# Tuning an antibody against a DUF1844 protein

The target is a DUF1844 domain-containing protein from a candidate division NC10 bacterium. Its binding site spans helical surfaces and neighboring loops, with a mix of hydrophobic, polar and charged side chains. The binder is an antibody Fv, a pair of heavy and light variable domains.

Target sequence: MPEEPKGGGGTEQAGEAGPADFSQFVLMLASAALIHLGALADPTGRGIEQDPEQARRTIDILTLLQAKTAGNLSPDEAALLERLLHDLRMRYLKAIGHLKGTPP

Starting antibody: VH: QVQLVQSGAEVKKPGSSVKVSCKSSGGSIRNYAFSWVRQAPGQGLDWMGGIIPKYGAAAYAQKFQGRVTISADIFSNTAYMELNSLTSEDTAVYFCARATGNYLFFDMAVWGQGTTVTVSS VL: QSALTQPPAVSGTPGQRVTISCSGSDSNIGIFFVNWYQQFPGTAPKLLIYSNSKRPSVVPDRFSGSKSGTSASLAISGLQSEDEAEYYCAAFDLESVTVVFGGGTQLTVL

Predicted starting complex, target first:
């Protein structure tokens, strides 16, 4: 099958990073925190070394962003940040052993 | 120009394993996340899992958990997917895809050509 | 069943505008970017729309995407016979910590 023709000359290829926006920035930070909290596995079945301290620092950054952007977010942006912070905090508590079952 | 070149078609017997390679010809794979997606004949796309080579961190869809291993070798600039305990339901085309970054979201910006795996007795 | 719901088929005639819907949930489209992929028979999928509404430079501007709440839409204006393909939406899902695809929509150009 022939490939789709490219739009306009000299344009960037598929796969190049585009400009960041606030939601993408939040998701990038959340991704790093999730990795440090053991949300992903080693390919060979061994546990990835967790880094809860680094995850905590990232959660603190997201918390700061929430405070500094209060009143300035779209409903979707605010919901994203709130939902991710809640999930990350729960995973953090589990990772450091403060949760023994269903969290409060 | 980034290209993902996958290993050739395979015919396998039930109960065996297959390992598909995906070699990147541009940029270090350390800088990108990779996905594996399969498509059974006449069916839709089925995300199997992905890997962030920089961290050696993988995610697996639940239906493949325990049967699939996704790995990467930064030295050879190659990602791999191995599927064990094959059945005829595993007959499909297997695609690798590269994200735009090295994060968890596994967007699929660049795709390999696909590898046909046929499982028959 | 797919976590994202698409109509199995849509059709249109050359020059028309068609839309393809994608319905998800609060744990996927409600939070994360939606990507759209185009696939011709016998070939690999190709990224058509990323980050809800952005186009790679190689994709014509008659393709557009949008997201509202837990739903997304792909629109194709000025429909051409070459647009006949299968279209998939996809998004990350926080509950499963995986990517989820829609079931795909076959577009037929009459």

Every structure and outcome here comes from computational prediction of the interface, not from measurement. Each variant is compared with the parent, the best design so far. Antibody residues are marked heavy or light, and numbering runs sequentially along each chain.

## Tryptophan in place of both light Leu94 and light Val97

In CDR-L3, light Leu94 rests against target Arg83, Leu84 and Asp87, while light Val97 grazes target Ala39, Leu40 and Arg91. Do two tryptophans weaken or strengthen the grip?

Result: They greatly weaken the predicted grip. No reliable pose emerges, so crowding by the large rings is only a plausible explanation.

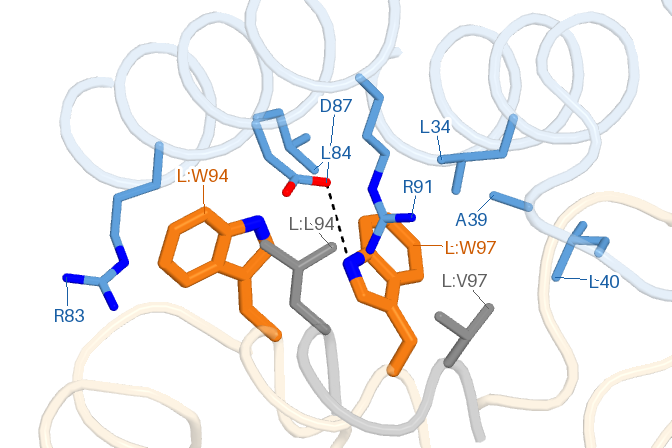
Tryptophan at light positions 94 and 97 near target Leu40, Arg83 and Asp87, with old side chains gray, new ones orange and target residues blue. These views use one predicted model apiece and draw its polar contacts as dashes; only those that persist from model to model count as bonds in the text.

## Tyrosine in place of light Val97

Light Val97, at the fringe of target Ala39, Leu40 and Arg91, now changes alone. Is there any binding benefit from tyrosine?

Result: None, it is a predicted liability. The model cannot place this variant with confidence. The position may have too little room for an aromatic ring.

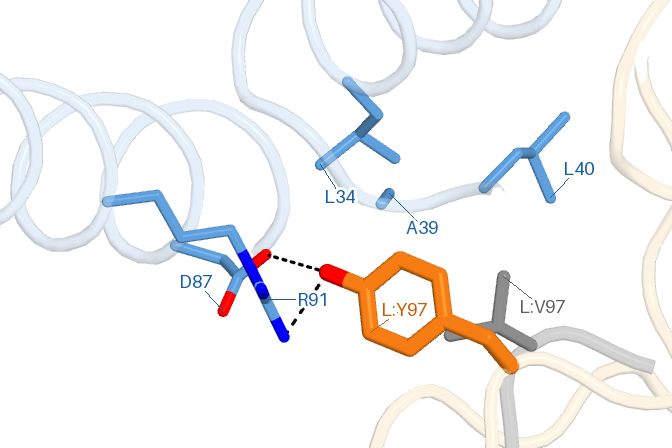
Tyrosine in place of light Val97, with target Ala39, Leu40 and Arg91.

## Arginine in place of heavy Gly56, glutamine in place of light Asp26, tryptophan in place of light Glu95

Heavy Gly56 in CDR-H2 skims the target loop around Pro43, and both light residues brush target Arg83. Is this variant a stronger binder than the parent?

Result: No, it is predicted to be far weaker. With no dependable pose, contacts cannot explain the loss, though removing two acids near a positive arginine could contribute.

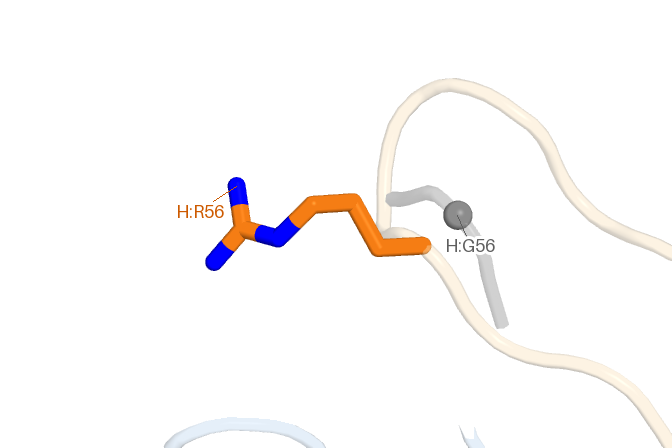
Arginine in place of heavy Gly56, laid onto the parent's pose, with no target residue close enough to draw.

## Valine in place of light Ile31

Light Ile31 in CDR-L1 lies against target Leu80 and Arg83. We need a binder at least as good as the parent, so does the valine variant clear that bar?

Result: Yes, it surpasses it in the prediction and becomes the parent. Valine keeps both contacts with one less carbon. Heavy Ala57 now reaches target Ile35, light Phe32 reaches target Leu80, and light Ser57 gains a backbone hydrogen bond with target Glu12. The trim may let the surfaces settle closer.

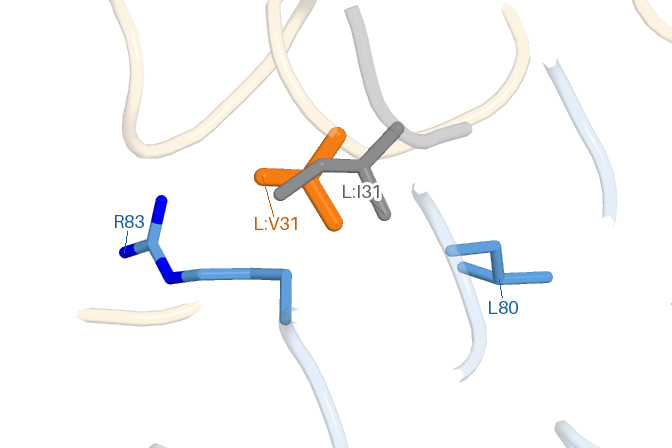
Valine in place of light Ile31, with target Leu80 and Arg83.

## Serine in place of heavy Arg30, asparagine in place of light Ser53, aspartate in place of light Glu95

The first two, in CDR-H1 and CDR-L2, have no lasting target contact, and light Glu95 only grazes target Arg91. Does this variant bind less or more avidly than the parent?

Result: About equally avidly, as modelled, so the parent stays. Light Asp95 forms a salt bridge with target Arg83 but sits near the negative target Asp87. The pose shifts and heavy Leu104 loses contacts, so gains and costs may cancel.

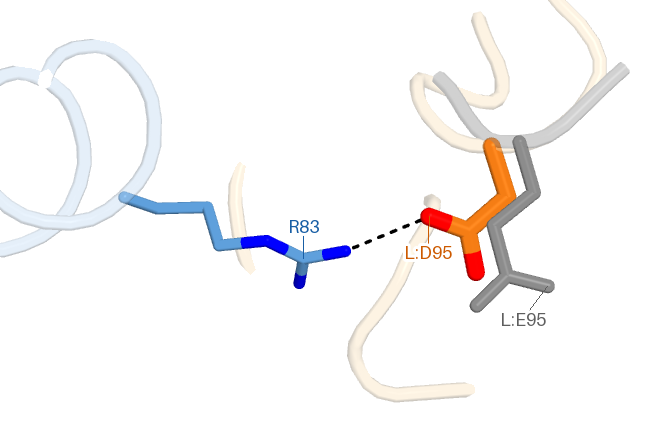
Aspartate in place of light Glu95, with target Arg83.

## Phenylalanine in place of heavy Leu104, asparagine in place of light Ser57, isoleucine in place of light Val97

Heavy Leu104 in CDR-H3 nestles among target Ser31, Leu34 and Leu40. Light Ser57 lies along target Thr11 to Gln13, and light Val97 skims target Leu40. Do these larger side chains weaken or strengthen the grip?

Result: They sharply weaken the computed grip, leaving no trustworthy pose. Phenylalanine may overfill the leucine's space, but the three changes cannot be separated.

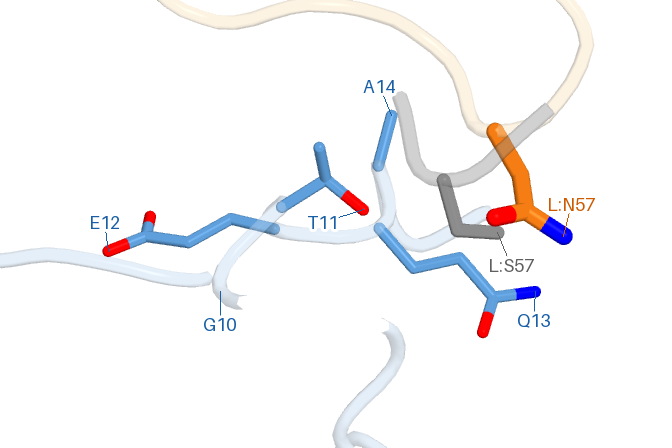
Asparagine in place of light Ser57, with target Gly10 through Ala14.

## Asparagine in place of light Ser27, aspartate in place of light Ser51, phenylalanine in place of light Leu94

The serines lightly touch target Arg83 and Gln24, respectively. Light Leu94 meets target Leu84 and Asp87, and its backbone hydrogen-bonds to target Arg91. Is there any binding benefit from this trio?

Result: None, it is a large predicted liability, and the pose is uncertain. A ring at light position 94 again accompanies a steep loss, hinting at a tight fit, though neither ring is tested alone.

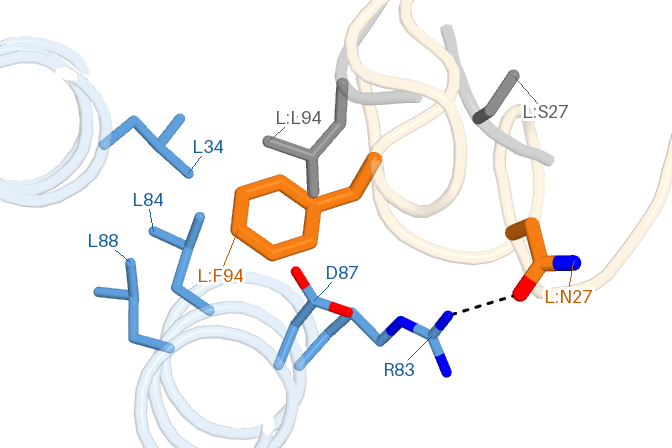
Phenylalanine in place of light Leu94 and asparagine in place of light Ser27, with target Arg83, Leu84 and Asp87.

## Tryptophan in place of heavy Phe105, asparagine in place of light Ser27, histidine in place of light Arg55

Heavy Phe105 leans on target Leu27, light Ser27 brushes target Arg83, and light Arg55 shares a backbone hydrogen bond with target Gly10. Is this variant a stronger binder than the parent?

Result: No, it is predicted to be weaker. Heavy Trp105 meets target Leu40 instead, light Asn27 hydrogen-bonds to Arg83, and the Gly10 bond disappears. Lost heavy chain contacts with target Pro43 and Leu34 may help outweigh the gains.

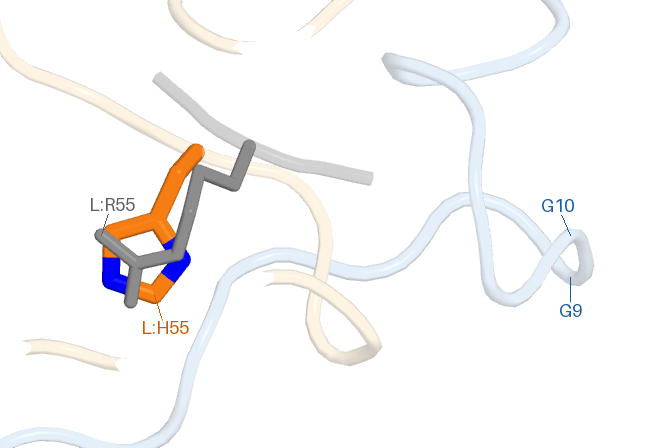
Histidine in place of light Arg55, with target Gly9 and Gly10.

## Tyrosine in place of heavy Ala57, arginine in place of light Pro56

Heavy Ala57 tucks against target Ile35 and Leu40, while light Pro56 in CDR-L2 grazes target Glu12 and Gln13. Does this pair clear the bar set by the parent?

Result: No, it falls far short in the prediction. No convincing pose is found, although a space suited to alanine could well be too small for tyrosine.

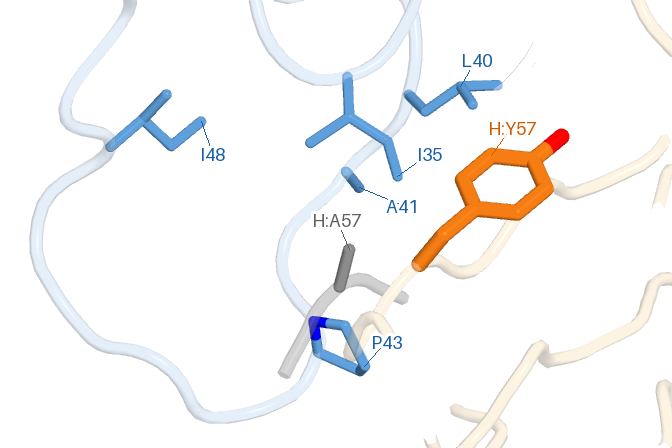
Tyrosine in place of heavy Ala57, with target Ile35, Leu40 and Pro43.

## Asparagine in place of heavy Gly56, serine in place of heavy Thr100, isoleucine in place of light Phe32

Heavy Gly56 skims the target's Pro43 loop, and heavy Thr100 just reaches target Gln24. Light Phe32 presses on target Leu27, Leu80 and Leu84. Does this variant bind less or more avidly?

Result: More avidly, as modelled, and all three changes carry forward. Heavy Asn56 rests on Pro43 and light Val97 settles against target Leu40, while heavy Ser100 and light Ile32 make only faint contact. A closer fit to the loop may explain the gain, but no change earns sole credit.

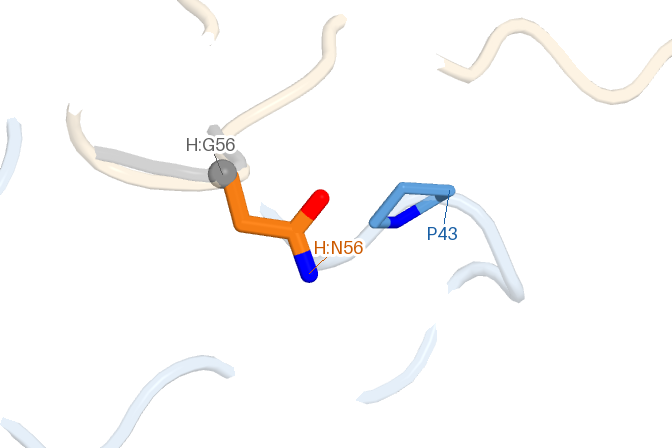
Asparagine in place of heavy Gly56, with target Pro43.

## Glutamine in place of heavy Phe106

Heavy Phe106 in CDR-H3 sits against target Leu27. Does polar glutamine weaken or strengthen the grip?

Result: Neither, the predicted grip is essentially unchanged, and the parent stays. Glutamine hardly reaches Leu27. As the pose shifts, heavy Ser71 meets target Pro43, perhaps offsetting contacts lost here and at heavy Leu104.

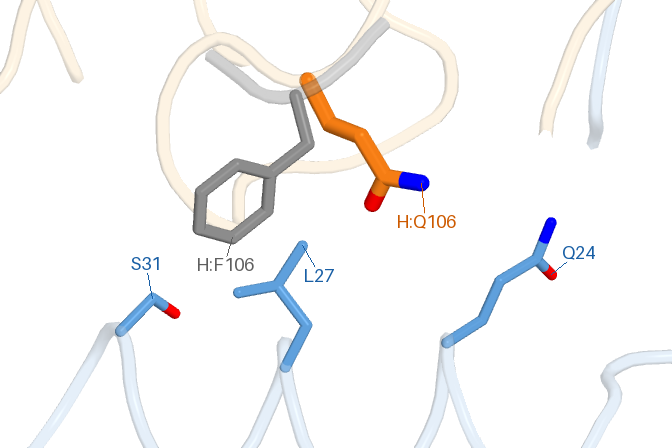
Glutamine in place of heavy Phe106, with target Gln24, Leu27 and Ser31.

## Tyrosine in place of heavy Asn102, glutamate in place of light Val97

Heavy Asn102 brushes target Met28, and light Val97 lies against target Ala39 and Leu40. Is there any binding benefit from this pair?

Result: None, it is a major predicted liability. Heavy Tyr102 rests on Met28, and light Glu97 forms a salt bridge with target Arg91. However, the pose shifts and the heavy chain loses hydrogen bonds to target Ala41 and Pro43, which probably matter more.

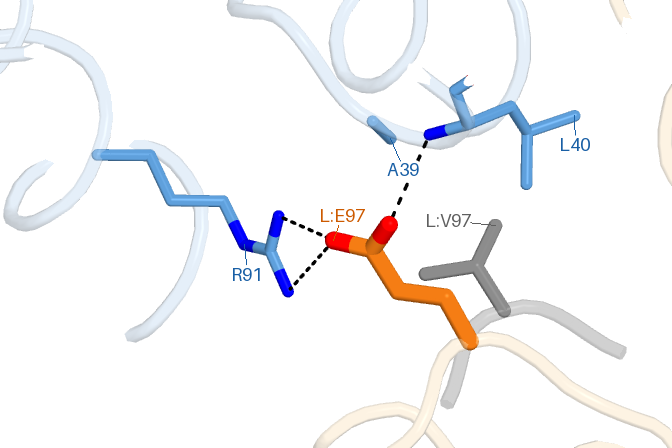
Glutamate in place of light Val97, with target Ala39, Leu40 and Arg91.

## Lysine in place of heavy Asn56, glycine in place of heavy Ala58, aspartate in place of light Ser51

Heavy Asn56 touches target Pro43, heavy Ala58 pairs backbones with target Ala41, and light Ser51 grazes target Asp21 and Gln24. Is this variant a stronger binder than the parent?

Result: No, it is expected to be far weaker. The backbone pairing survives, but several Pro43 contacts vanish. Light Asp51 hydrogen-bonds to Gln24 while placing its negative charge near Asp21. Both repulsion and the looser hold on the loop may contribute.

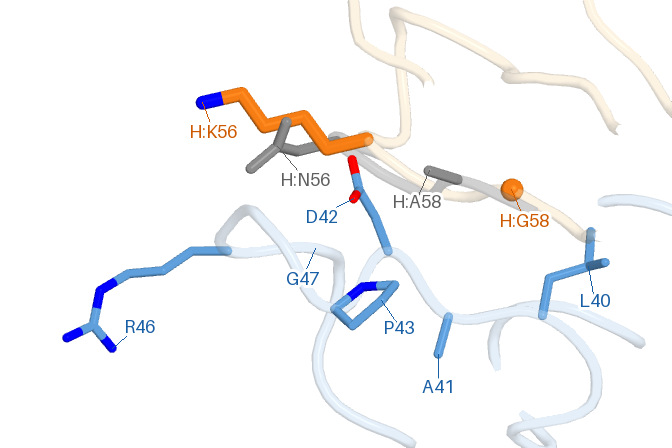
Lysine in place of heavy Asn56 and glycine in place of heavy Ala58, with target Ala41, Asp42, Pro43 and Arg46.

## Asparagine in place of heavy Gly101, glutamine in place of heavy Phe106

Within CDR-H3, heavy Gly101 has no consistent target contact, while heavy Phe106 touches target Leu27. Is this more polar variant at least as good as the parent?

Result: Yes, it surpasses the parent in the prediction and replaces it. Both new residues hydrogen-bond to target Gln24. The pose shifts, bringing heavy Tyr103 onto Leu27 at some cost to heavy Leu104's contacts. Since glutamine alone is neutral, asparagine appears to make the difference, possibly in partnership with it.

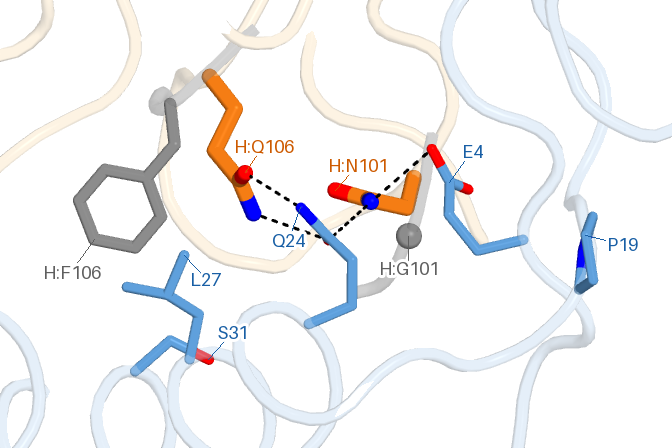
Asparagine in place of heavy Gly101 and glutamine in place of heavy Phe106, with target Gln24 and Leu27.

## Tyrosine in place of heavy Ala59, glutamine in place of heavy Tyr103, leucine in place of heavy Val110

Heavy Ala59 skims target Leu40, heavy Tyr103 spans target Gln24, Leu27 and Met28, and heavy Val110 lacks a stable contact. Does this variant bind less or more avidly?

Result: Far less avidly, as computed. Heavy Gln103 keeps only Met28 of those partners, adding a hydrogen bond to target Ser31. Heavy Tyr59 meets target Ala39 and Leu40, but the pose shifts and its neighbors lose contacts. Either the lost ring or the added one could be responsible.

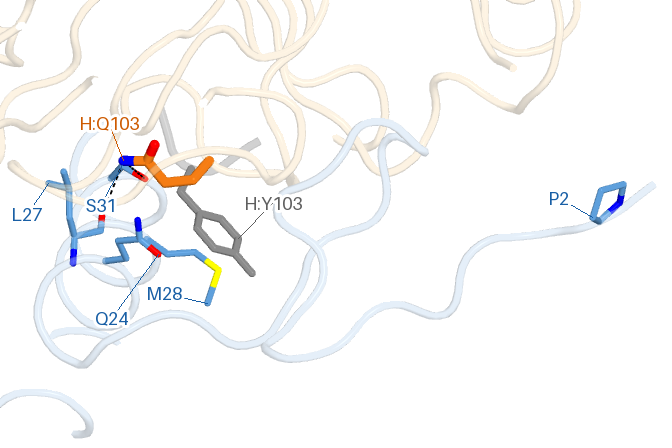
Glutamine in place of heavy Tyr103, with target Gln24, Leu27, Met28 and Ser31.

## Histidine in place of both heavy Tyr32 and light Tyr50, asparagine in place of light Ser57

Heavy Tyr32 grazes target Gly15. Light Tyr50, in the framework, lies on target Gly8 and Gly9 and hydrogen-bonds to the latter's backbone. Light Ser57 now has no lasting contact. Do these changes weaken or strengthen the grip?

Result: Neither, the modelled grip is about the same, so the parent stays. None of the new residues holds the target, while heavy Ala59 gains contact with target Leu40. The glycine-rich stretch is probably flexible and may contribute little.

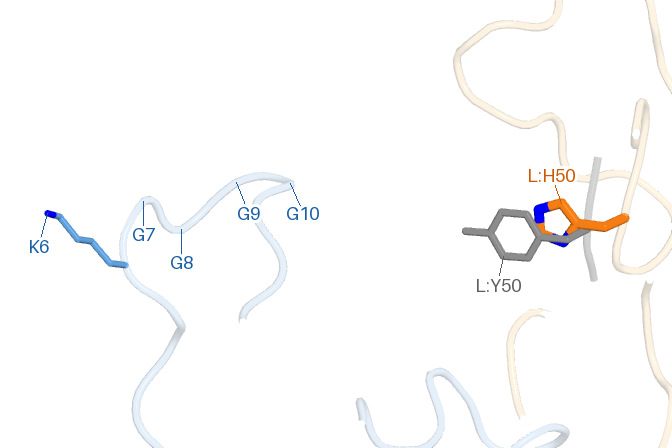
Histidine in place of light Tyr50, with target Lys6 through Gly10.

## The final design

The best design, predicted to be far better than the start, carries heavy Asn56, Ser100, Asn101 and Gln106, plus light Val31 and Ile32. Its interface is modelled with confidence.

Final antibody: VH: QVQLVQSGAEVKKPGSSVKVSCKSSGGSIRNYAFSWVRQAPGQGLDWMGGIIPKYNAAAYAQKFQGRVTISADIFSNTAYMELNSLTSEDTAVYFCARASNNYLFQDMAVWGQGTTVTVSS VL: QSALTQPPAVSGTPGQRVTISCSGSDSNIGVIFVNWYQQFPGTAPKLLIYSNSKRPSVVPDRFSGSKSGTSASLAISGLQSEDEAEYYCAAFDLESVTVVFGGGTQLTVL

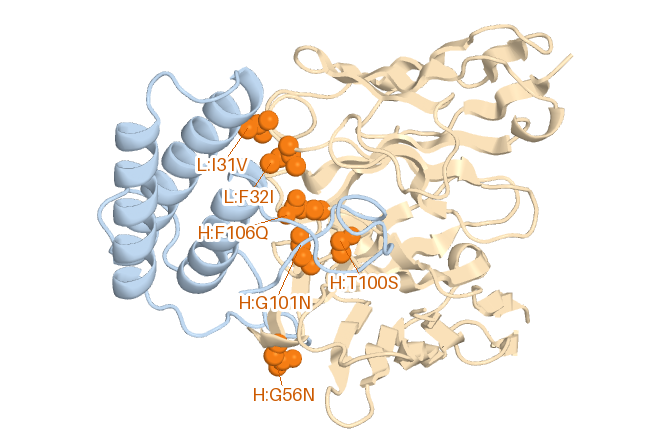
The final complex, with the target pale blue, the antibody pale orange and changed side chains as orange spheres.

## What this target wants

Along the target helix from Gln24 to Leu34, the predictions favor hydrophobic cover from heavy Tyr103, heavy Leu104 and light Phe33, with amides at heavy positions 101 and 106 to hydrogen-bond with Gln24.

At the target loop from Leu40 to Pro43, they favor compact residues: heavy Asn56, Ala57 and Ala58, and light Val97. Heavy Phe105 covers Leu40, and heavy Tyr60 hydrogen-bonds to the backbone of Pro43, a bond repeatedly lost in variants predicted to be weaker. Against target Leu80, Arg83 and Leu84, modest aliphatic side chains such as light Val31 and Leu94 fare best.

The predictions disfavor a ring at light position 97. Less certainly, because the changes come in groups, they disfavor rings at light 94 or heavy 57, long positive side chains at heavy 56, and an acid at light 51. A new salt bridge appears to be a poor trade if it loosens the heavy chain's hold on the loop.